Fitting a minibinder to a Nitrosomonas thioredoxin

A tryptophan sits on a loop just ahead of the paired cysteines of the target, a thiol-disulfide isomerase/thioredoxin from Nitrosomonas. A 65-residue minibinder is modelled against this site. All structures and binding outcomes here are computational estimates, and none has been measured.

The target sequence is MKRITILISIILSLFSTVSHAEHLDQTSSSCHLTTLDGSSTYDLQELKGKVVYMDFWASWCPPCAKSFPFLNQLNSDLKDKGLHVIGVNLDEKIADAQDFLAKHPAGFSIVADPSKQCAKGLEVMAMPTSYLIDRQGNIRHVHQGFLPGESEKLRALITQLVMEP

The starting binder is DDDDYDRYHFAFRNRNRGKYYYFEVDEEDLDDLFALIRLANEEDDDDVEERLERFRRRMRRRRRR

Co-folded model of the target and the binder:
Amino acid sequence: MKRITILISIILSLFSTVSHAEHLDQTSSSCHLTTLDGSSTYDLQELKGKVVYMDFWASWCPPCAKSFPFLNQLNSDLKDKGLHVIGVNLDEKIADAQDFLAKHPAGFSIVADPSKQCAKGLEVMAMPTSYLIDRQGNIRHVHQGFLPGESEKLRALITQLVMEP
Amino acid sequence: DDDDYDRYHFAFRNRNRGKYYYFEVDEEDLDDLFALIRLANEEDDDDVEERLERFRRRMRRRRRR
């Protein structure tokens, strides 16, 4: 009986999942933001080098109102450490957004997505939805909804990103 | 308000139906919610709308257990 010994070389293929930056998917190519009245453009590229917390909101969104105190506190505490908080408005009528802001003052930047293309490109389906963007422009976290008990964990994550080069 | 400490709060506008929804959901239900929302955004379908309404009512009842 001939026994054929086949030496099978096991090649350990370490498939390194290259974490591709979602930089292209979150690029400003679809985020044509404006001032709330639509009179001027707002260029996200000017925020390179900062950590950006971008929150989508509308006046008809009750949980968006609940998140504003947290956003104000983040902005107040971390602005000088390189955080830039942006509230992106999705209302159809500027008057509705203005009424909301009169009741819920924002100490952070307020802009608009009048074409809705920024929200569409980022797949904003419900509000509030927030994007935590590092200094290189990579989306590091998508925060969906308002969770009263998660504020400290989210702040810790934001603080960690602010400490990164 | 304090009873909802561990629940996610969302607002959704069904643009096909001109309706507004307010959701309060546990983390375990987020995937199911967003699957329905995605379907509602892509289709103007009475069945999808009824599933979305049924989901909302179920989440409200579950909170009282």

The binder's first strand crosses the site, making backbone hydrogen bonds from its His9 to target Phe146 and from its Ala11 to target Met127. Its second strand lies by target Trp60 and Pro63, and its first helix covers target Met125. Each trial mutates the running best, initially this starting binder. Residues numbered 60 or higher belong to the target unless stated otherwise, and lower ones to the binder.

On the first strand, His9 contacts Pro63 and Phe146, Phe10 covers Ala126, Gln144 and Gly145, and Ala11 nestles against Trp60, Cys61 and Pro63. Does His9→Phe/Phe10→Leu/Ala11→Val leave affinity intact? No, predicted affinity drops sharply. The variant cannot be placed reliably on the target, so there are no contacts to show which mutation is responsible.

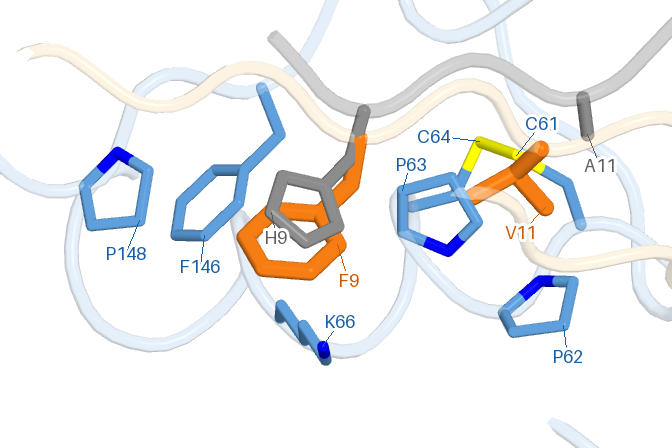
Ala11→Val and His9→Phe are laid onto the earlier pose near target Cys61, Pro63 and Phe146, with old side chains gray, new ones orange and target residues blue. Each close-up shows one of several predicted models, with close polar atoms joined by dashes; some don't hold up in repeat predictions, and the text doesn't count them.

Second-strand Tyr22 touches Pro63 and hydrogen-bonds to Lys66. On the first helix, Phe34 meets Met125 and Gln144, while Arg38 touches Met125 and forms a salt bridge with Glu123. If we make Tyr22→Val/Phe34→Tyr/Arg38→Ile, do we lose affinity? Yes, computed affinity falls. Tyr34 keeps the old contacts, but Val22 meets only Pro62 and Ile38 only Met125. Losing the hydrogen bond and salt bridge may contribute.

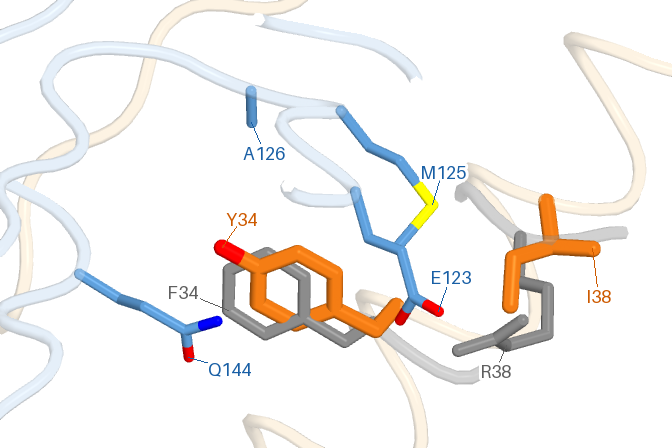
Phe34→Tyr and Arg38→Ile appear with target Glu123, Met125 and Gln144.

In the binder's opening loop, Asp4 grazes Pro148, and Tyr5 rests on Pro148 and Gly149, bonding to the latter's backbone. First-strand Phe12 skims Trp60, Met125 and Ala126. Imagine a version differing only by Asp4→Leu/Tyr5→Gln/Phe12→Trp. How would its affinity compare? It is predicted to be roughly unchanged. Leu4 has no stable contact and Gln5 loses the backbone bond, while Trp12 settles against Ala126, perhaps compensating.

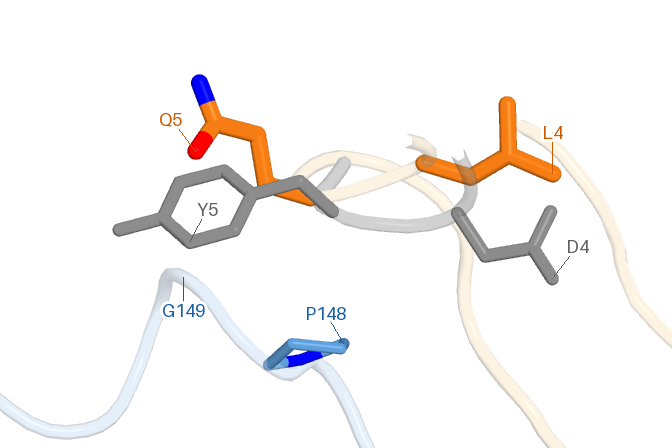
Tyr5→Gln and Asp4→Leu appear with target Pro148 and Gly149.

The binder's Phe10, Phe12 and Phe34 face the patch around Met125, Ala126 and Gln144. Does Phe10→Tyr/Phe12→Tyr/Phe34→His preserve affinity? Yes, modelled affinity is about the same. The new rings keep the old contacts, Tyr10 adds Met127, and nearby Tyr8 picks up Gly145. This patch seems to tolerate more polar rings without rewarding them.

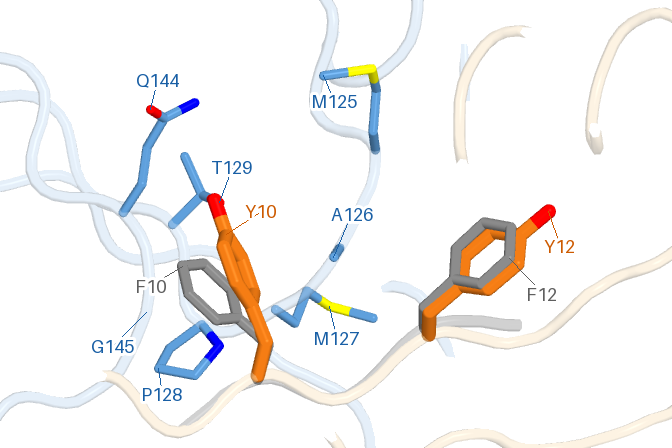
Phe10→Tyr and Phe12→Tyr are drawn with target Met125, Ala126, Met127 and Gln144.

Tyr5 lies against Pro148 and Gly149, and Phe10 against Ala126, Gln144 and Gly145. The binder's own Arg62, on its second helix, has no lasting target contact. If we make Tyr5→Glu/Phe10→Ile/Arg62→Lys, do we lose affinity? No, we gain predicted affinity, and this becomes the running best. Glu5 keeps the backbone bond to Gly149, while Ile10 only brushes the target. Beta-branched isoleucine favors strands and might steady this one, but the contacts do not explain the gain.

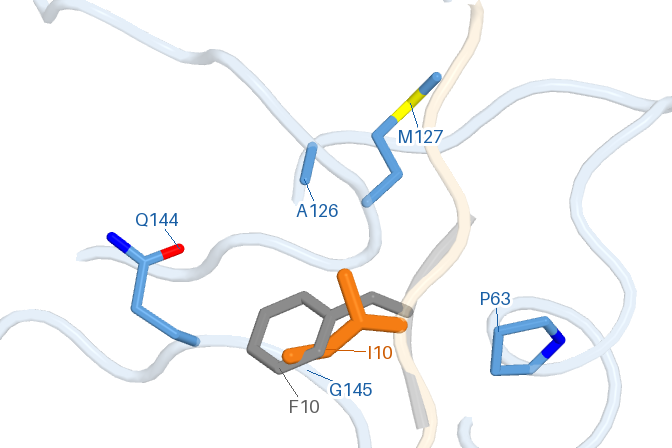
Phe10→Ile is drawn with target Pro63, Ala126, Met127 and Gly145.

His9 now touches Pro63, Phe146 and Pro148. On the first helix, Phe34 meets Ala126 and Gln144, and Asn41 grazes Met125. Imagine changing the running best only by His9→Tyr/Phe34→Trp/Asn41→Ile. How would affinity compare? It is predicted to be far lower. Tyr9 retains histidine's partners, and Trp34 and Ile41 both press on Met125, so lost contacts are no explanation. The larger rings may fit less comfortably.

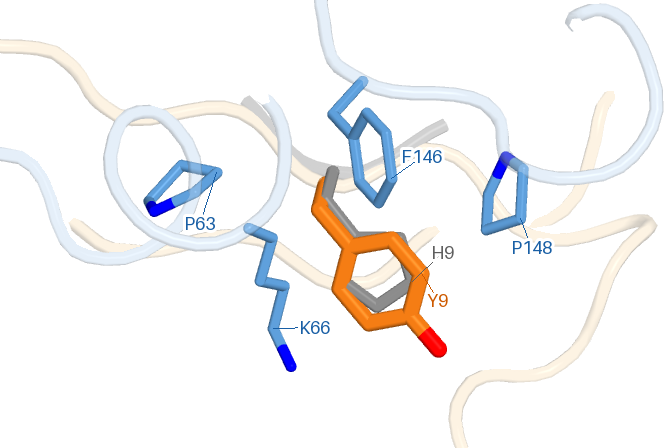
His9→Tyr appears with target Pro63, Lys66, Phe146 and Pro148.

Ile10 sits lightly near Ala126 and Gly145, Tyr22 rests on Pro63, and Arg38 leans on Met125. Does Ile10→Phe/Tyr22→Thr/Arg38→Met leave affinity intact? No, computed affinity drops. Phe10 recovers its original contacts and Met38 keeps Met125, but Thr22 trades Pro63 for Pro62. His9 also loses Pro148 and Phe34 loses Ala126, suggesting that closer packing in one place can come at a cost in others.

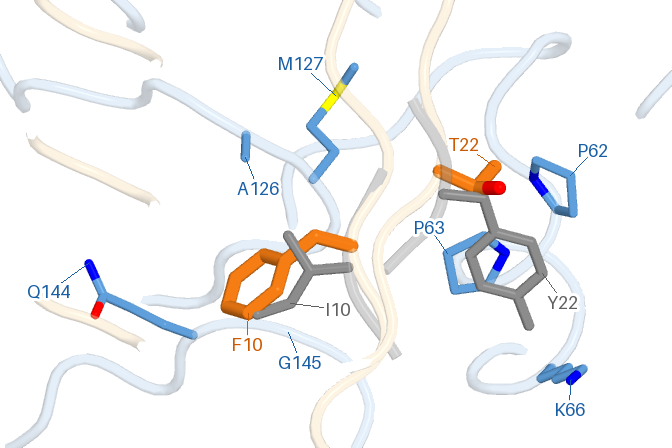
Ile10→Phe and Tyr22→Thr appear with target Pro62, Pro63, Ala126 and Gln144.

In the opening loop, Asp4 skims Pro148 and Arg7 skims Phe146 through Pro148, while helical Phe34 contacts Ala126 and Gln144. If we make Asp4→Arg/Arg7→Phe/Phe34→Tyr, do we lose affinity? No, predicted affinity rises, and all three mutations are carried forward. The new residues touch what the old ones did, but Asp3 gains a salt bridge to Lys66 and Tyr22 reaches Pro62. The benefit may therefore be indirect, through a small repositioning of the binder.

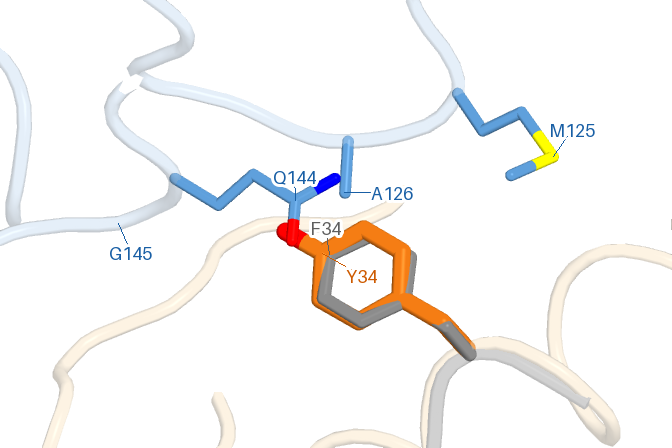
Phe34→Tyr is shown near target Ala126 and Gln144, with the old binder laid onto the new pose.

Asp1 has no stable target partner, Phe7 grazes Phe146 through Pro148, and Ala11 sits against Trp60, Cys61 and Pro63. Picture a version with Asp1→Glu/Phe7→Thr/Ala11→Leu. How would its affinity compare? Modelled affinity is much lower. Glu1 and Thr7 behave like their predecessors and Leu11 adds Pro62, but Tyr22 loses that proline and the Asp3 salt bridge disappears. Leucine is probably too bulky where the backbones approach so closely.

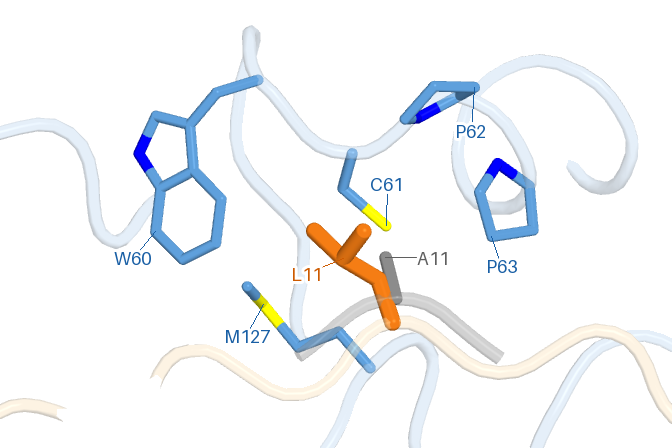
Ala11→Leu is drawn with target Trp60, Cys61, Pro62 and Pro63.

Loop residue Asp6 brushes Leu147, Ala11 faces Cys61 and its neighbors, and Arg38 pairs with Glu123 beside Met125. Does affinity survive Asp6→Leu/Ala11→Leu/Arg38→Met? No, it is predicted to fall steeply. Leu6 stays peripheral, Leu11 again reaches Pro62, and the salt bridges to Glu123 and Lys66 are gone. A second large loss sharing Leu11 strengthens the case for crowding, though neither trial isolates it.

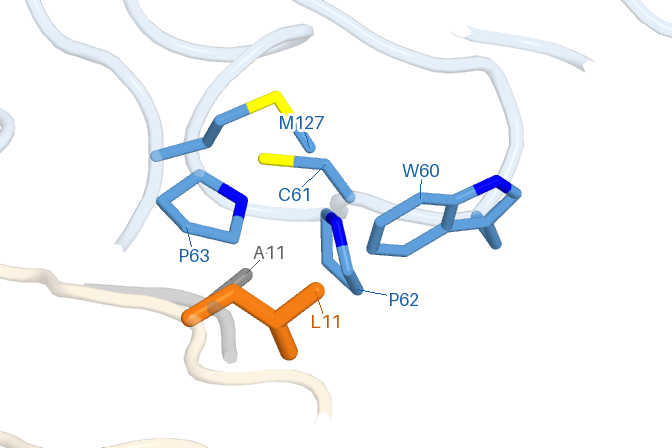
Ala11→Leu appears with target Trp60 through Pro63 and Met127.

Phe12 lightly touches Trp60, Met125 and Ala126, Tyr34 lies on Ala126 and Gln144, and loop residue Asp45 has no persistent contact. If we make Phe12→Tyr/Tyr34→Phe/Asp45→Ser, do we lose affinity? No, predicted affinity is kept, though the running best is not replaced. The contacts are unchanged, which suggests that the hydroxyl of Tyr34 contributes little.

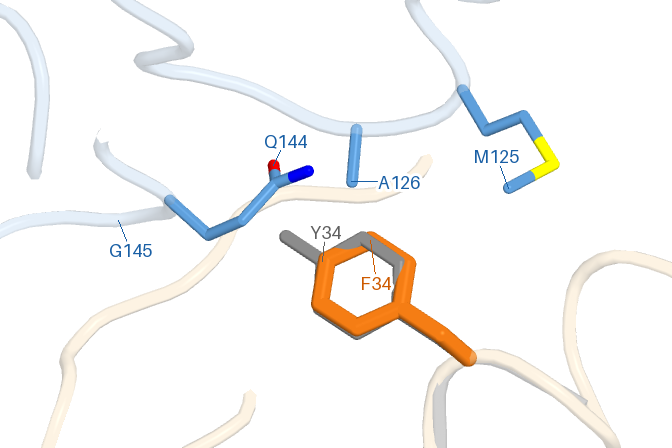
Tyr34→Phe is drawn with target Met125, Ala126 and Gln144.

First-strand Tyr8 rests on Leu147, His9 meets Pro63, Phe146 and Pro148, and Arg38 engages Glu123 and Met125. Imagine a version differing only by Tyr8→Phe/His9→Val/Arg38→Phe. How would it bind? Far more weakly, by prediction. Phe8 keeps Leu147, but Val9 retains only Pro63 and its backbone bond. The Glu123 and Lys66 salt bridges vanish, as does Glu5's bond to Gly149. Valine may be too short to span the gap that histidine fills.

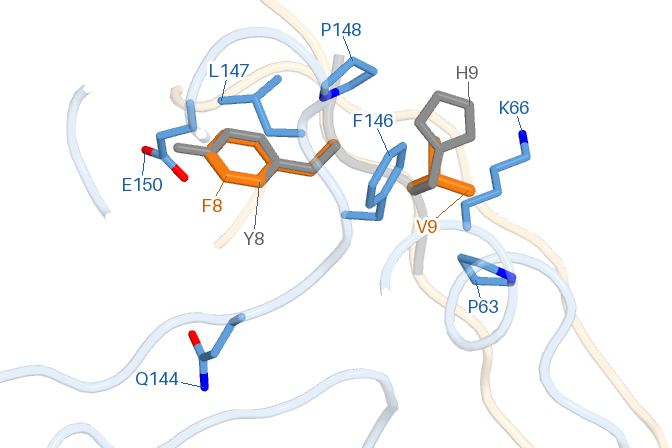
His9→Val and Tyr8→Phe appear with target Pro63, Phe146, Leu147 and Pro148.

Tyr8 contacts Leu147, second-strand Tyr20 lies against Trp60, and first-helix Leu30 just reaches Gln144. Does Tyr8→Val/Tyr20→Met/Leu30→Asn leave affinity intact? No, computed affinity drops greatly. Val8 adds Gly145 and Met20 adds Pro62, but Asn30 makes no stable contact. Despite some gains elsewhere, Ala11 loses Trp60, Tyr22 loses Pro62 and Tyr34 loses Ala126. Removing two rings and a hydrophobic helix residue may alter how the binder sits.

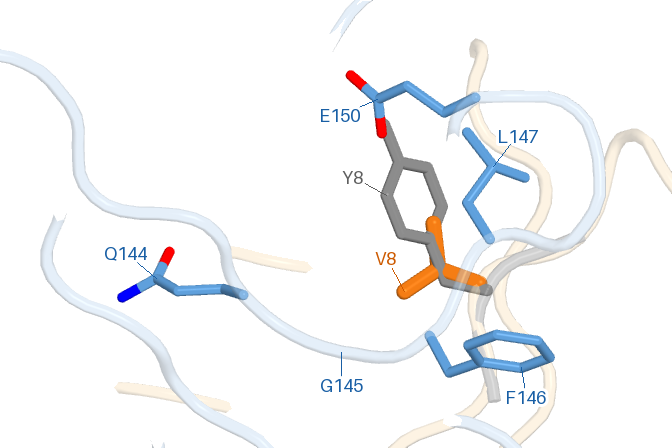
Tyr8→Val is drawn with target Gly145, Phe146 and Leu147.

His9 spans Pro63, Phe146 and Pro148, Ala11 tucks beside Trp60 and Cys61, and Tyr34 covers Ala126 and Gln144. If we make His9→Ser/Ala11→Ile/Tyr34→Ser, do we lose affinity? Yes, the predicted loss is large. The strand's backbone bonds survive, but Ser9 packs only against Pro63, Ile11 additionally presses on Met127, and Ser34 exchanges packing for a hydrogen bond to Gln144. Bulk seems to be removed where it helps and added where room is scarce.

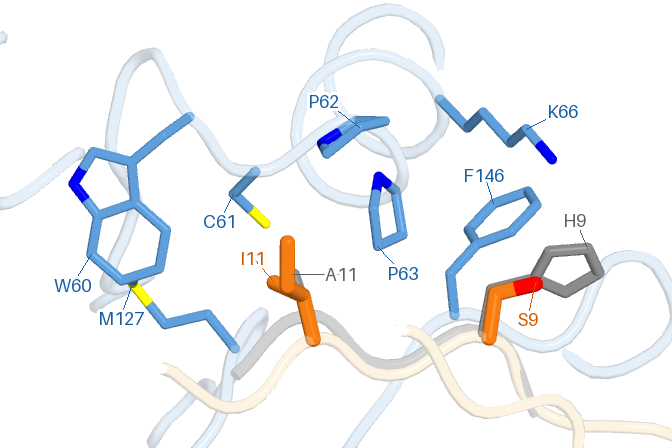
Ala11→Ile and His9→Ser appear with target Trp60, Pro63, Met127 and Phe146.

On the first strand, Tyr8 meets Leu147 and Arg13 lies along Trp60, while helical Asp32 has no regular target partner. Suppose the running best carries Tyr8→Leu/Arg13→Trp/Asp32→Phe. How would affinity compare? It is expected to be far lower. No dependable pose emerges, so the cause is uncertain. Arginine can stack its charged group against a tryptophan ring, and losing that is one possibility.

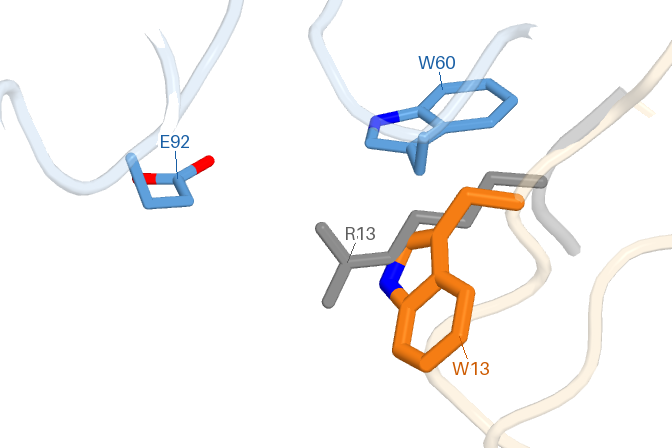
Arg13→Trp is laid onto the earlier pose near target Trp60 and Glu92.

Asp3 pairs with Lys66, Arg4 grazes Pro148, and Phe12 skims Trp60, Met125 and Ala126. Does Asp3→Glu/Arg4→Pro/Phe12→Arg preserve affinity? No, modelled affinity falls sharply. Arg12 settles on Ala126, but Glu3 and Pro4 have no stable contacts, and Glu5 lets go of Gly149. Proline's restricted backbone may redirect the loop, which would explain why glutamate misses Lys66 despite keeping the negative charge.

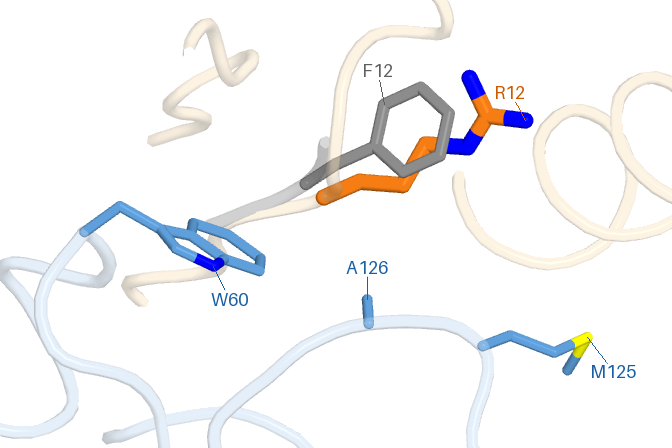
Phe12→Arg is drawn with target Trp60, Met125 and Ala126.

Asp1 has no fixed partner, Tyr8 touches Leu147, and His9 sits among Pro63, Phe146 and Pro148. If we make Asp1→Glu/Tyr8→Met/His9→Leu, do we lose affinity? Yes, predicted affinity falls. Met8 spreads along Gln144 through Leu147 and Leu9 exchanges Pro148 for Lys66, while Glu5 loses its backbone bond and Tyr22 loses Pro62. These aliphatic side chains may position the strand less well than the original residues.

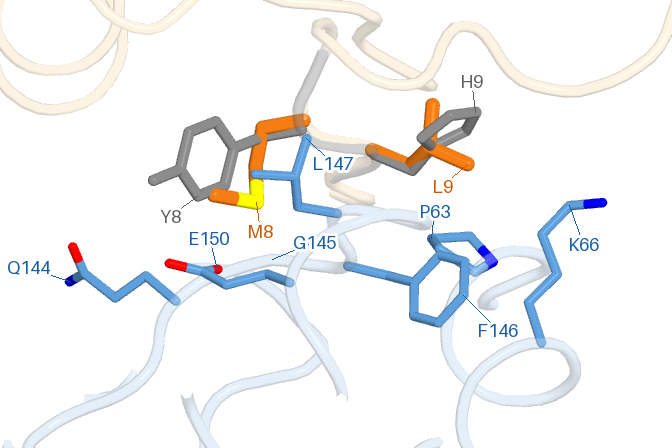
His9→Leu and Tyr8→Met appear with target Pro63, Lys66, Phe146 and Leu147.

Tyr20 rests on Trp60, Tyr22 on Pro62 and Pro63, and Tyr34 on Ala126 and Gln144. Imagine a version differing only by Tyr20→Phe/Tyr22→Thr/Tyr34→Asn. How would its affinity compare? Computed affinity is lower. Phe20 keeps Trp60, but Thr22 merely brushes Pro62 and the Asp3 salt bridge is lost. New hydrogen bonds, from Asn34 to Gln144 and from His9 to Lys66, apparently do not make up for the missing ring packing.

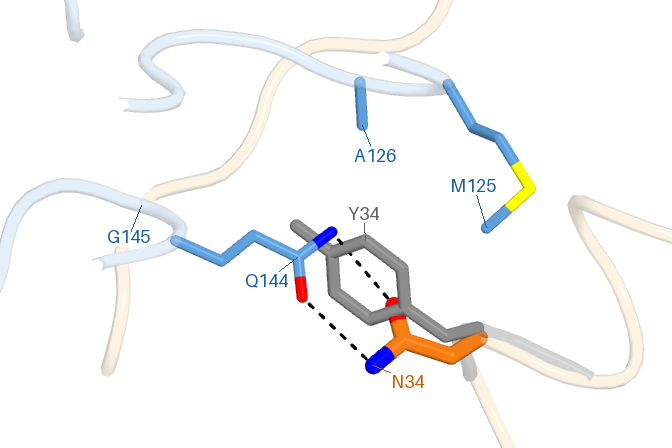
Tyr34→Asn is drawn with target Met125, Ala126 and Gln144.

The best design overall carries Asp4→Arg/Tyr5→Glu/Arg7→Phe/Phe10→Ile/Phe34→Tyr/Arg62→Lys on the binder. It is predicted to bind far better than the start, and its interface is modelled with confidence.

Its sequence is DDDREDFYHIAFRNRNRGKYYYFEVDEEDLDDLYALIRLANEEDDDDVEERLERFRRRMRRKRRR

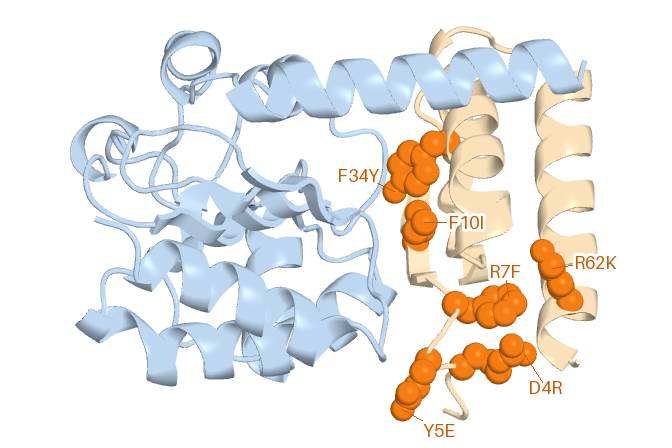
The final complex shows the target in pale blue and the binder in pale orange, with side chains that differ from the start as orange spheres.

Because mutations always come in groups here, preferences at single positions are inferences. The predictions favor a binder strand that hydrogen-bonds to the backbones of target Phe146 and Met127, with histidine at position 9 spanning Pro63, Phe146 and Pro148, and a small alanine at 11 beside Trp60 and Cys61. Every variant that replaces His9 or enlarges Ala11 fares worse.

Around that strand, they favor Tyr8 on target Leu147, Arg13 and Tyr20 on Trp60, and Tyr22 over Pro62 and Pro63, whose rings suit an aromatic face. The helix supplies a single aromatic ring at 34 for Ala126 and Gln144, and hydrophobic Ile37 for Met125. At the edges, binder Asp3 and Arg38 complement the charges of target Lys66 and Glu123, while positions 10 and 12 tolerate some variety. The predictions argue against shrinking the rings at 22 and 34, putting proline at 4, or trading Arg38 for a hydrophobic residue, and added contacts alone are a poor guide to a better design.